# A nanobody against a bacterial nucleotidyltransferase domain

The surface this nanobody covers is built from two helical stretches, an N-terminal loop and a short piece of strand with its adjoining loops. It belongs to a bacterial nucleotidyltransferase domain-containing protein, and it mixes leucines, valines and a phenylalanine with an arginine and several acidic residues.

Target sequence: MKAHLPAYPLYGPELPASIADLVRLGVFLSDPDRVLLFGSQARGSAAPWSDWDLAFVGIRDRGGFTRLRIDVEEEPITLRDVDLVPFEEAGAGLQEEILRDGVVLYEK

Starting nanobody, 122 residues: QVQLQESGGGSVQAGGSLTLSCAASGYISEKAWIGWFRQAPGKENEGVAAITAEDGGATYADSVKGRFTISRDNAKDTVYLRMNSLKPEDTAIYYCASLSFSSGSLSVKSYWGQGTQVTVSS

Predicted complex (target, then binder):
Amino acid sequence: MKAHLPAYPLYGPELPASIADLVRLGVFLSDPDRVLLFGSQARGSAAPWSDWDLAFVGIRDRGGFTRLRIDVEEEPITLRDVDLVPFEEAGAGLQEEILRDGVVLYEK
Amino acid sequence: QVQLQESGGGSVQAGGSLTLSCAASGYISEKAWIGWFRQAPGKENEGVAAITAEDGGATYADSVKGRFTISRDNAKDTVYLRMNSLKPEDTAIYYCASLSFSSGSLSVKSYWGQGTQVTVSS
Repeated sequence: MKAHLPAYPLYGPELPASIADLVRLGVFLSDPDRVLLFGSQARGSAAPWSDWDLAFVGIRDRGGFTRLRIDVEEEPITLRDVDLVPFEEAGAGLQEEILRDGVVLYEK
Repeated sequence: QVQLQESGGGSVQAGGSLTLSCAASGYISEKAWIGWFRQAPGKENEGVAAITAEDGGATYADSVKGRFTISRDNAKDTVYLRMNSLKPEDTAIYYCASLSFSSGSLSVKSYWGQGTQVTVSS
């Protein structure tokens, strides 16, 4: 019997296994309405090493989200690999970018 | 490296209670979440509850809120799931897991127990 994270259905483009696992962990821990991919990965303009920008909309478990975000912020000093954005706390410009470019990965 | 052993499963009538235990051995990071997951026949694995090793913050699936309580005994490295008001829909194999995210490797690290059966009869 093999251990695995809950297989929440994910939409949108195929993700690297590590990113898909992170999204599923985030969904479990934060109980959001939606998770969207945005930024260069969503636009299809990303280099292979580009950051992964993930917006969490309608977070119901803020403690779980905040703890996960802290863990992610321990990125290597020279590069930021993943950004977890709480949509409702983002500035208007970033919200507009997310809504314009965003690809829904998860919806409750 | 990390080993997790579930116990406390069994059969109970609807409305009854059970408490599951998860004994951990080996090193568990203070950043890790320790949680309970379940898989009913023919269904996908589902998250039930999790508790952080560092500060004891807990999260629950909507389907168990108000009925299940996760807790941790820091002295024994044991995590408990107290299940009250059990329903036939709670019937599943319950797995304990330790979950953490490593930003350096951009990966979720997980360790899983073997599972314990819970059966709730109507």

Numbering runs sequentially along each chain and follows no antibody scheme. All structures and binding changes described here are computed predictions, and none is measured.

At the start, the binder's CDR3 lies against target L22, L25, V72 and their neighbours, while CDR1 and CDR2 meet target L29, D61, R67 and E74. The binder's framework also takes part, covering target F28 and the N-terminal loop. Each trial edits the working design, the best so far, and is compared with it.

## 1. S103L

S103L replaces a small polar residue in the binder's CDR3 with leucine. The serine rests against target V72 and E75.

In the computational screen, S103L is predicted to weaken binding. No reliable bound structure emerges, so the new contacts are unknown. Leucine might suit the valine, but it may be too bulky here or poorly matched to the glutamate. Serine stays.

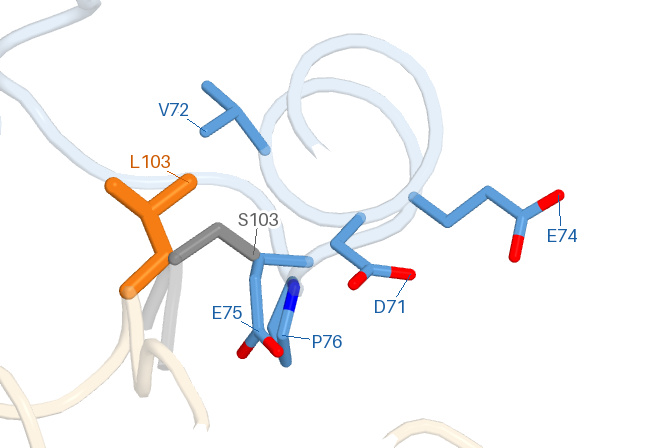
S103L near target V72, E74 and E75, with the old side chain in gray, the new one in orange and target residues in blue. Each close-up shows one of several predicted models, with close polar atoms joined by dashes; only those that persist from model to model count as bonds in the text.

## 2. F101G/L106I

F101G/L106I alters two hydrophobic residues in CDR3. Binder F101 packs against target L22 and V72. Binder L106 touches target I19, D81 and V82, and makes a backbone hydrogen bond to S18.

With this pair, interaction with the target is expected to be disfavoured, and the complex cannot be modelled with confidence. Removing the ring could leave hydrophobic surface uncovered, though the two edits cannot be separated here. Neither is kept.

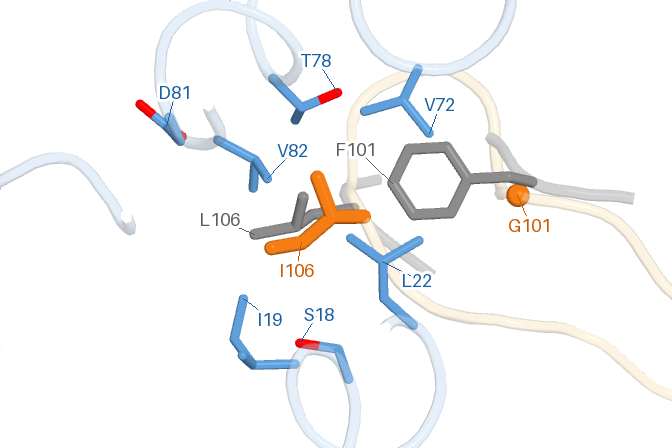
F101G/L106I with target S18, I19, L22, V72, D81 and V82.

## 3. S107F

S107F puts an aromatic ring in CDR3, where the binder's serine only grazes target S18.

The edit tends to worsen predicted binding, and the variant has no dependable pose. A light contact need not mean spare room, and a large nonpolar ring may fit badly beside target S18 and D21. The starting sequence remains the working design.

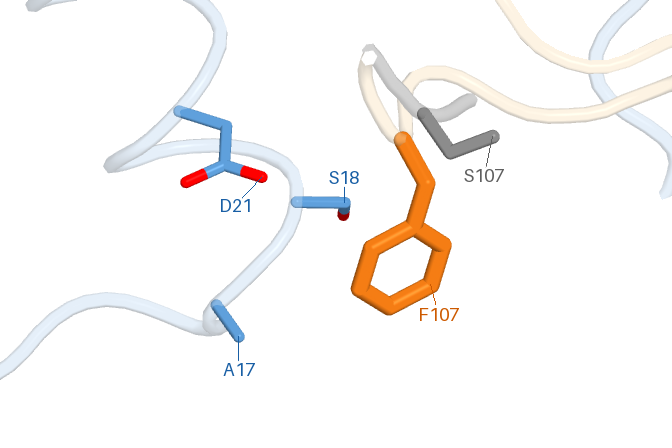
S107F beside target A17, S18 and D21.

## 4. T52F

T52F enlarges a CDR2 residue of the binder that has no consistent contact with the target.

The screen predicts stronger binding for T52F. The new ring packs against target R67, and binder D55 now does so too. Arginine offers an aliphatic stem and a flat, charged tip, both good partners for an aromatic face, which probably explains the gain. T52F joins the working design.

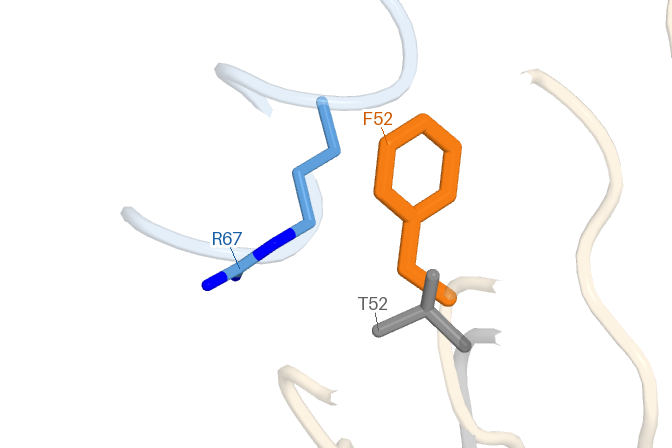
T52F next to target R67.

## 5. T59S/L99Q

T59S/L99Q removes a methyl group in CDR2 and makes a CDR3 residue polar. Binder T59 packs on target L29 and hydrogen bonds to both the L29 backbone and D61. Binder L99 lies against target L5 and L25.

Under this variant, interaction is predicted to be strongly disfavoured, and no credible complex forms in the model. Both edits reduce nonpolar surface facing target leucines, so either could be responsible. Both are dropped.

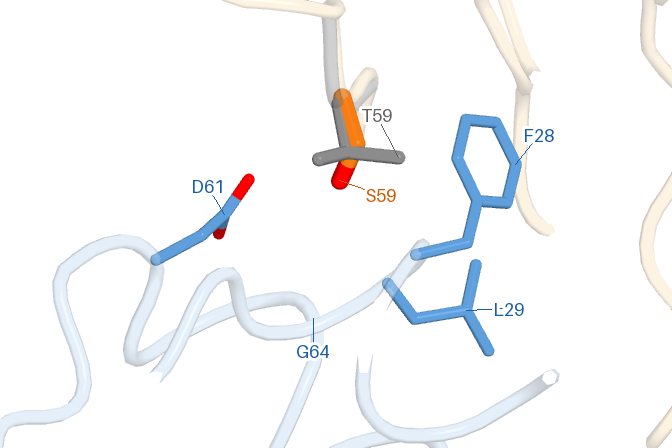
T59S with target F28, L29, D61 and G64, the variant being laid onto the earlier design's pose.

## 6. F52K/S100D

F52K/S100D introduces two charges. Binder F52 in CDR2 rests on target R67, while binder S100 in CDR3 just brushes target D71.

Consider the pair together: it tends to worsen computed binding and leaves the pose uncertain. Lysine is placed near an arginine and aspartate near an aspartate, so repulsion is plausible at either site, as is a cost from losing the ring. The working design is unchanged.

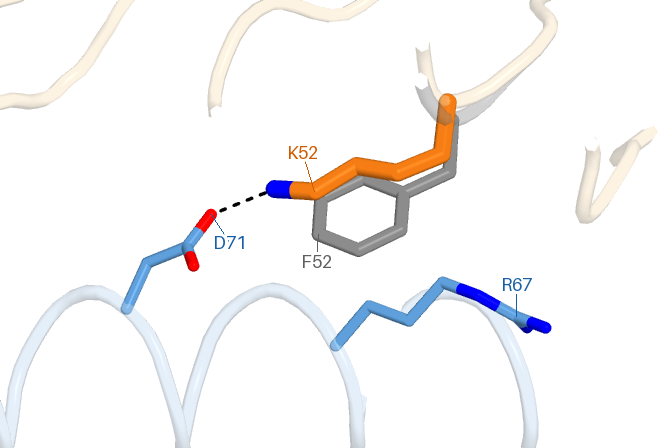
F52K with target R67 and D71.

## 7. L106G

L106G removes a CDR3 side chain altogether. In the working design, binder L106 packs against target D81 and makes a backbone hydrogen bond to S18.

In the screen, L106G is predicted to weaken binding sharply, with no trustworthy pose. Glycine gives up packing and makes the backbone more flexible, which this version of the loop may be unable to absorb. The edit is not adopted.

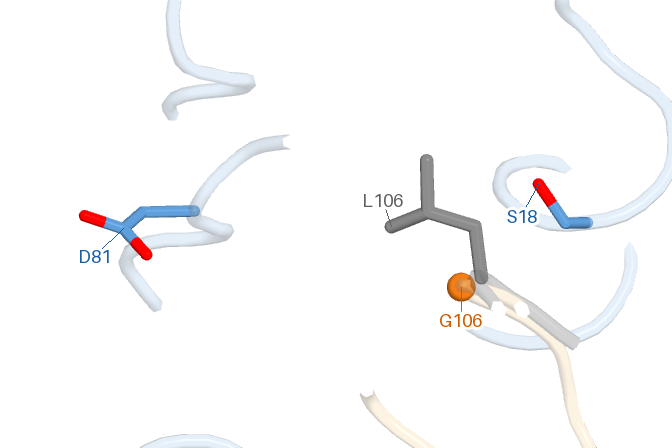
L106G near target S18 and D81.

## 8. S100G/S110R

S100G/S110R changes two serines in the binder's CDR3. S100 makes only glancing contact with target D71, and S110 has no lasting contact.

Interaction with the target is expected to be heavily disfavoured, and the binder finds no well-defined position. The old contacts do not explain so large a loss. A change in loop shape is possible, but it cannot be assigned to either edit. Both serines stay.

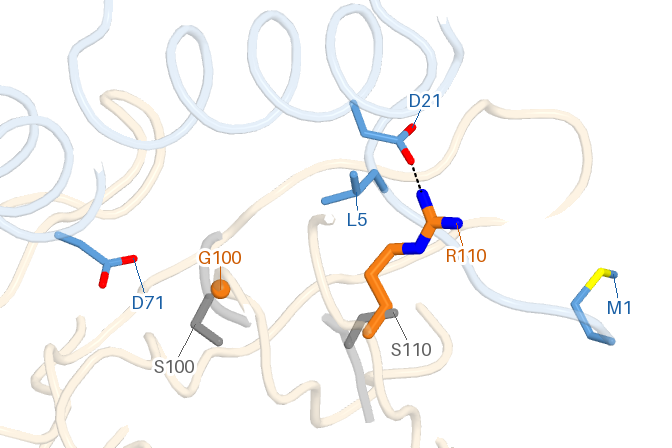
S100G/S110R with target M1, L5, D21 and D71.

## 9. V108T

V108T exchanges a methyl group for a hydroxyl in CDR3 while preserving the side chain's shape. Binder V108 packs against target L5, D21 and L25.

This edit tends to worsen predicted binding greatly, and no convincing complex is obtained. Since size hardly changes, polarity is the likely cause: a hydroxyl pressed against leucines gives up water without finding a good hydrogen-bond partner. Valine is retained.

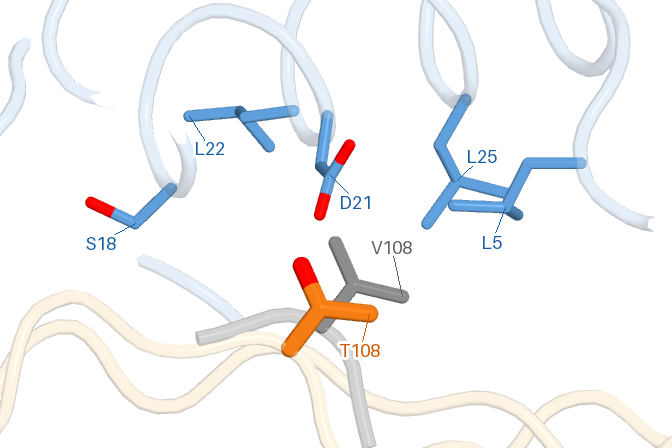
V108T among target L5, S18, D21, L22 and L25.

## 10. L106I

L106I, now on its own, moves the branch point of the binder's CDR3 leucine, which touches target D81 and makes a backbone hydrogen bond to S18.

The screen predicts essentially unchanged binding. Isoleucine keeps both contacts and also reaches target V82, so the position appears to accept either shape. This points to F101G as the likelier cause of the loss in trial 2, although that design lacked F52. The working design keeps L106.

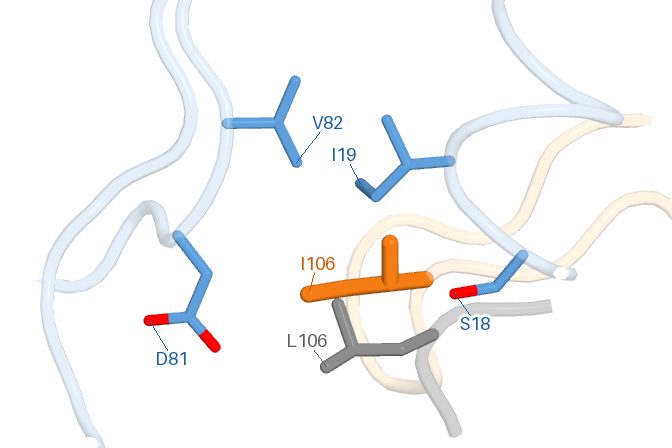
L106I with target S18, I19, D81 and V82.

## 11. T59S

T59S is tried without L99Q. The binder's CDR2 threonine packs on target L29 and hydrogen bonds to its backbone and to target D61.

Under T59S, interaction is predicted to be strongly disfavoured, again without a reliable pose. Serine keeps the hydroxyl, so the missing methyl probably matters, both for packing and for holding the hydroxyl in place. This edit is enough to account for trial 5, leaving the effect of L99Q unknown. Threonine stays.

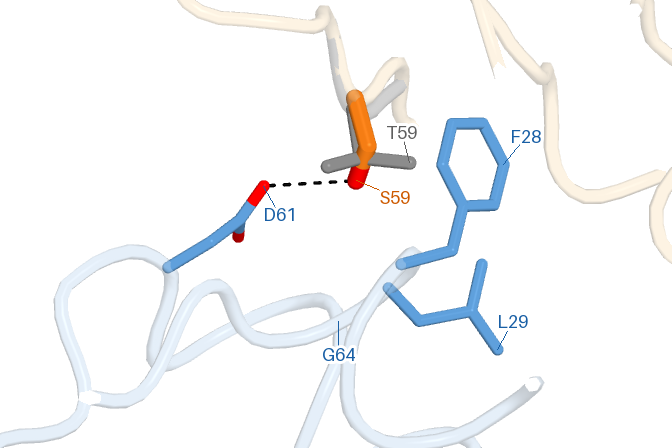
T59S near target F28, L29, D61 and G64.

## 12. W33F

W33F shrinks an aromatic side chain in CDR1. The binder's tryptophan packs against target L29, G64 and R67.

Here the edit tends to improve modelled binding by a wide margin. Phenylalanine keeps target L29 and R67 and trades G64 for L68. Elsewhere, binder F37 gains target L5 and binder V108 gains target L22. The smaller, wholly nonpolar ring seems to fit better between the helices, letting other residues settle closer. W33F is carried forward alongside T52F.

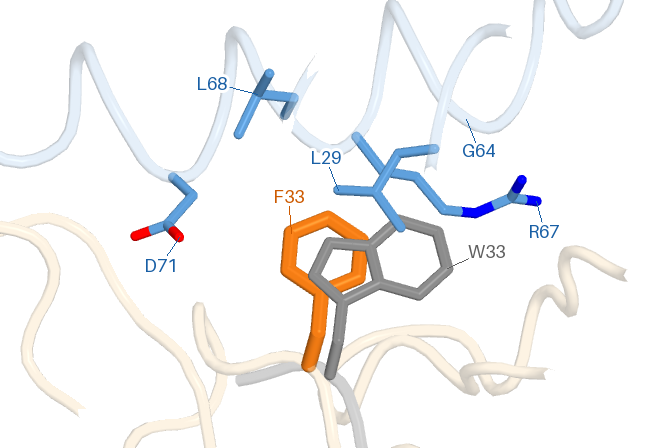
W33F with target L29, G64, R67 and L68.

## 13. F101I

F101I swaps a CDR3 ring for a branched aliphatic group. Binder F101 packs against target L22, V72 and V82, and makes a backbone hydrogen bond to D71.

In the screen, F101I is predicted to weaken binding. Isoleucine touches target L68 and E75 instead, and binder L106 picks up target V72. Binder K31 gains a salt bridge to target E74 and binder T59 a hydrogen bond to the target L29 backbone, but binder F37, N45 and D55 lose packing. In this loop, isoleucine apparently fails to cover the patch around target L22 that the ring occupied. The edit is set aside.

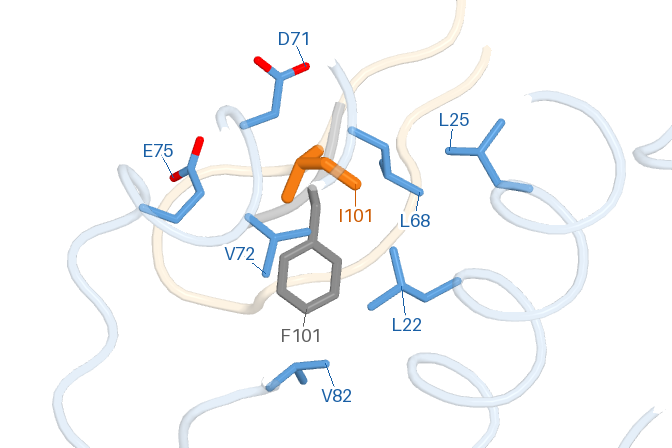
F101I among target L22, L68, D71, V72, E75 and V82.

## 14. G57P

G57P replaces a flexible CDR2 residue with a rigid one. The binder's glycine lies at the edge of contact with target R67.

With G57P, interaction is expected to be markedly disfavoured. Proline touches target G63 and binder K31 pairs with target E74, but binder D55 loses its packing and salt bridge with target R67, and binder F37 leaves target L5. Proline's restricted backbone probably reshapes CDR2 around the arginine. Glycine stays.

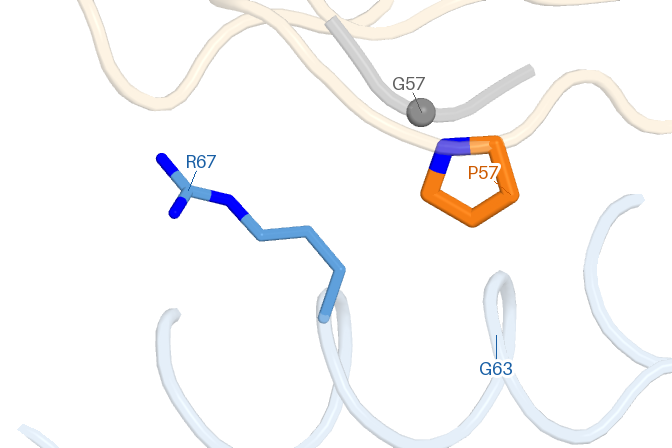
G57P beside target G63 and R67.

## 15. F33Y

F33Y adds a hydroxyl to the binder's CDR1 ring, which packs against target L29, R67 and L68.

The edit tends to worsen predicted binding severely. Tyrosine keeps target L29 and R67 but loses L68. Binder E44 and V108 gain packing, while binder F37 and N45 lose some and binder F101 loses its hydrogen bond to target D71. The hydroxyl probably makes the ring too long and polar at its tip for this site. F33 is retained.

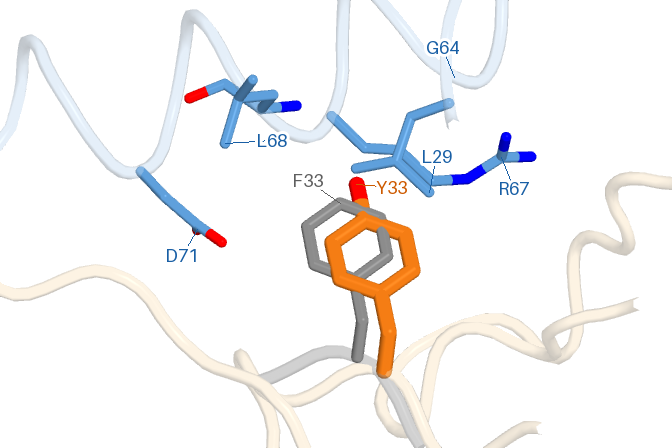
F33Y with target L29, R67, L68 and D71.

## 16. F52Y

F52Y makes the same chemical change in CDR2, where binder F52 packs against target R67 and I70.

The screen predicts about the same binding as before. Tyrosine stays on target R67 and hydrogen bonds to D71, but no longer packs on I70. Binder F101 loses its own bond to D71, and binder F37 leaves target L5. Unlike at binder position 33, the hydroxyl finds a partner, and gains and losses seem to cancel. The working design keeps F52.

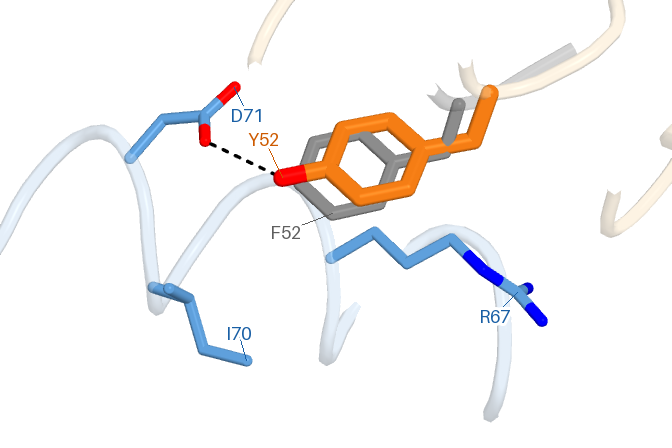
F52Y near target R67, I70 and D71.

## 17. F101I/L106G

F101I/L106G combines two CDR3 edits. Binder F101 packs on target L22, V72 and V82, and binder L106 on target I19 and D81. They make backbone hydrogen bonds to target D71 and S18, respectively.

Under the pair, interaction with the target is predicted to be favoured. Binder I101 now packs against target L22, L25, L68 and D71, while binder G106 only skims target S18, L22 and V82. Binder E44 and N45 engage target A7, and binder T59 reaches target F28, although some framework contacts with target A3, H4 and L5 are lost.

Each edit alone lowers predicted binding, though L106G was tried before W33F was adopted. Glycine may supply the room or flexibility that isoleucine needs to settle between the helices. Both edits are kept.

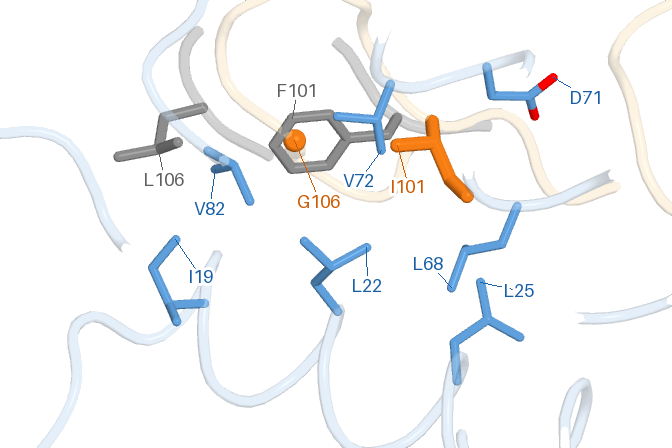
F101I/L106G with target I19, L22, L25, L68, D71, V72 and V82.

## What the target wants from a binder

The best design carries W33F/T52F/F101I/L106G. It has a confidently modelled interface and is predicted to bind far better than the starting nanobody.

Final sequence: QVQLQESGGGSVQAGGSLTLSCAASGYISEKAFIGWFRQAPGKENEGVAAIFAEDGGATYADSVKGRFTISRDNAKDTVYLRMNSLKPEDTAIYYCASLSISSGSGSVKSYWGQGTQVTVSS

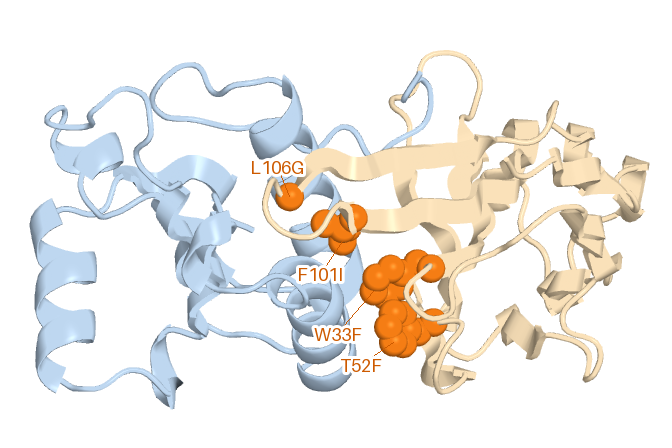
The whole final complex, with the target in pale blue, the binder in pale orange and side chains that differ from the start as orange spheres.

The predictions favour closely fitted nonpolar side chains against the target's leucines. Binder position 33, on target L29, prefers phenylalanine to tryptophan or tyrosine. Position 108 prefers valine to threonine beside target L25, and position 59 calls for threonine's methyl as well as its hydroxyl at target L29 and D61. Target R67 is best met by an aromatic ring at binder position 52, either phenylalanine or tyrosine, with glycine kept at 57 so that binder D55 can form its salt bridge.

In CDR3, the predictions favour I101 and G106 as a pair, in a loop where binder G104 makes backbone hydrogen bonds with target V72 and D81. Binder L99, F37 and W112 cover target L25, F28 and the N-terminal loop, though their individual contributions remain untested.

The computed outcomes argue against large hydrophobic residues at binder positions 103 and 107, hydroxyls at 33 and 108, and proline at 57. Placing like charges near target R67 and D71 also looks unfavourable, although those edits were only tried together.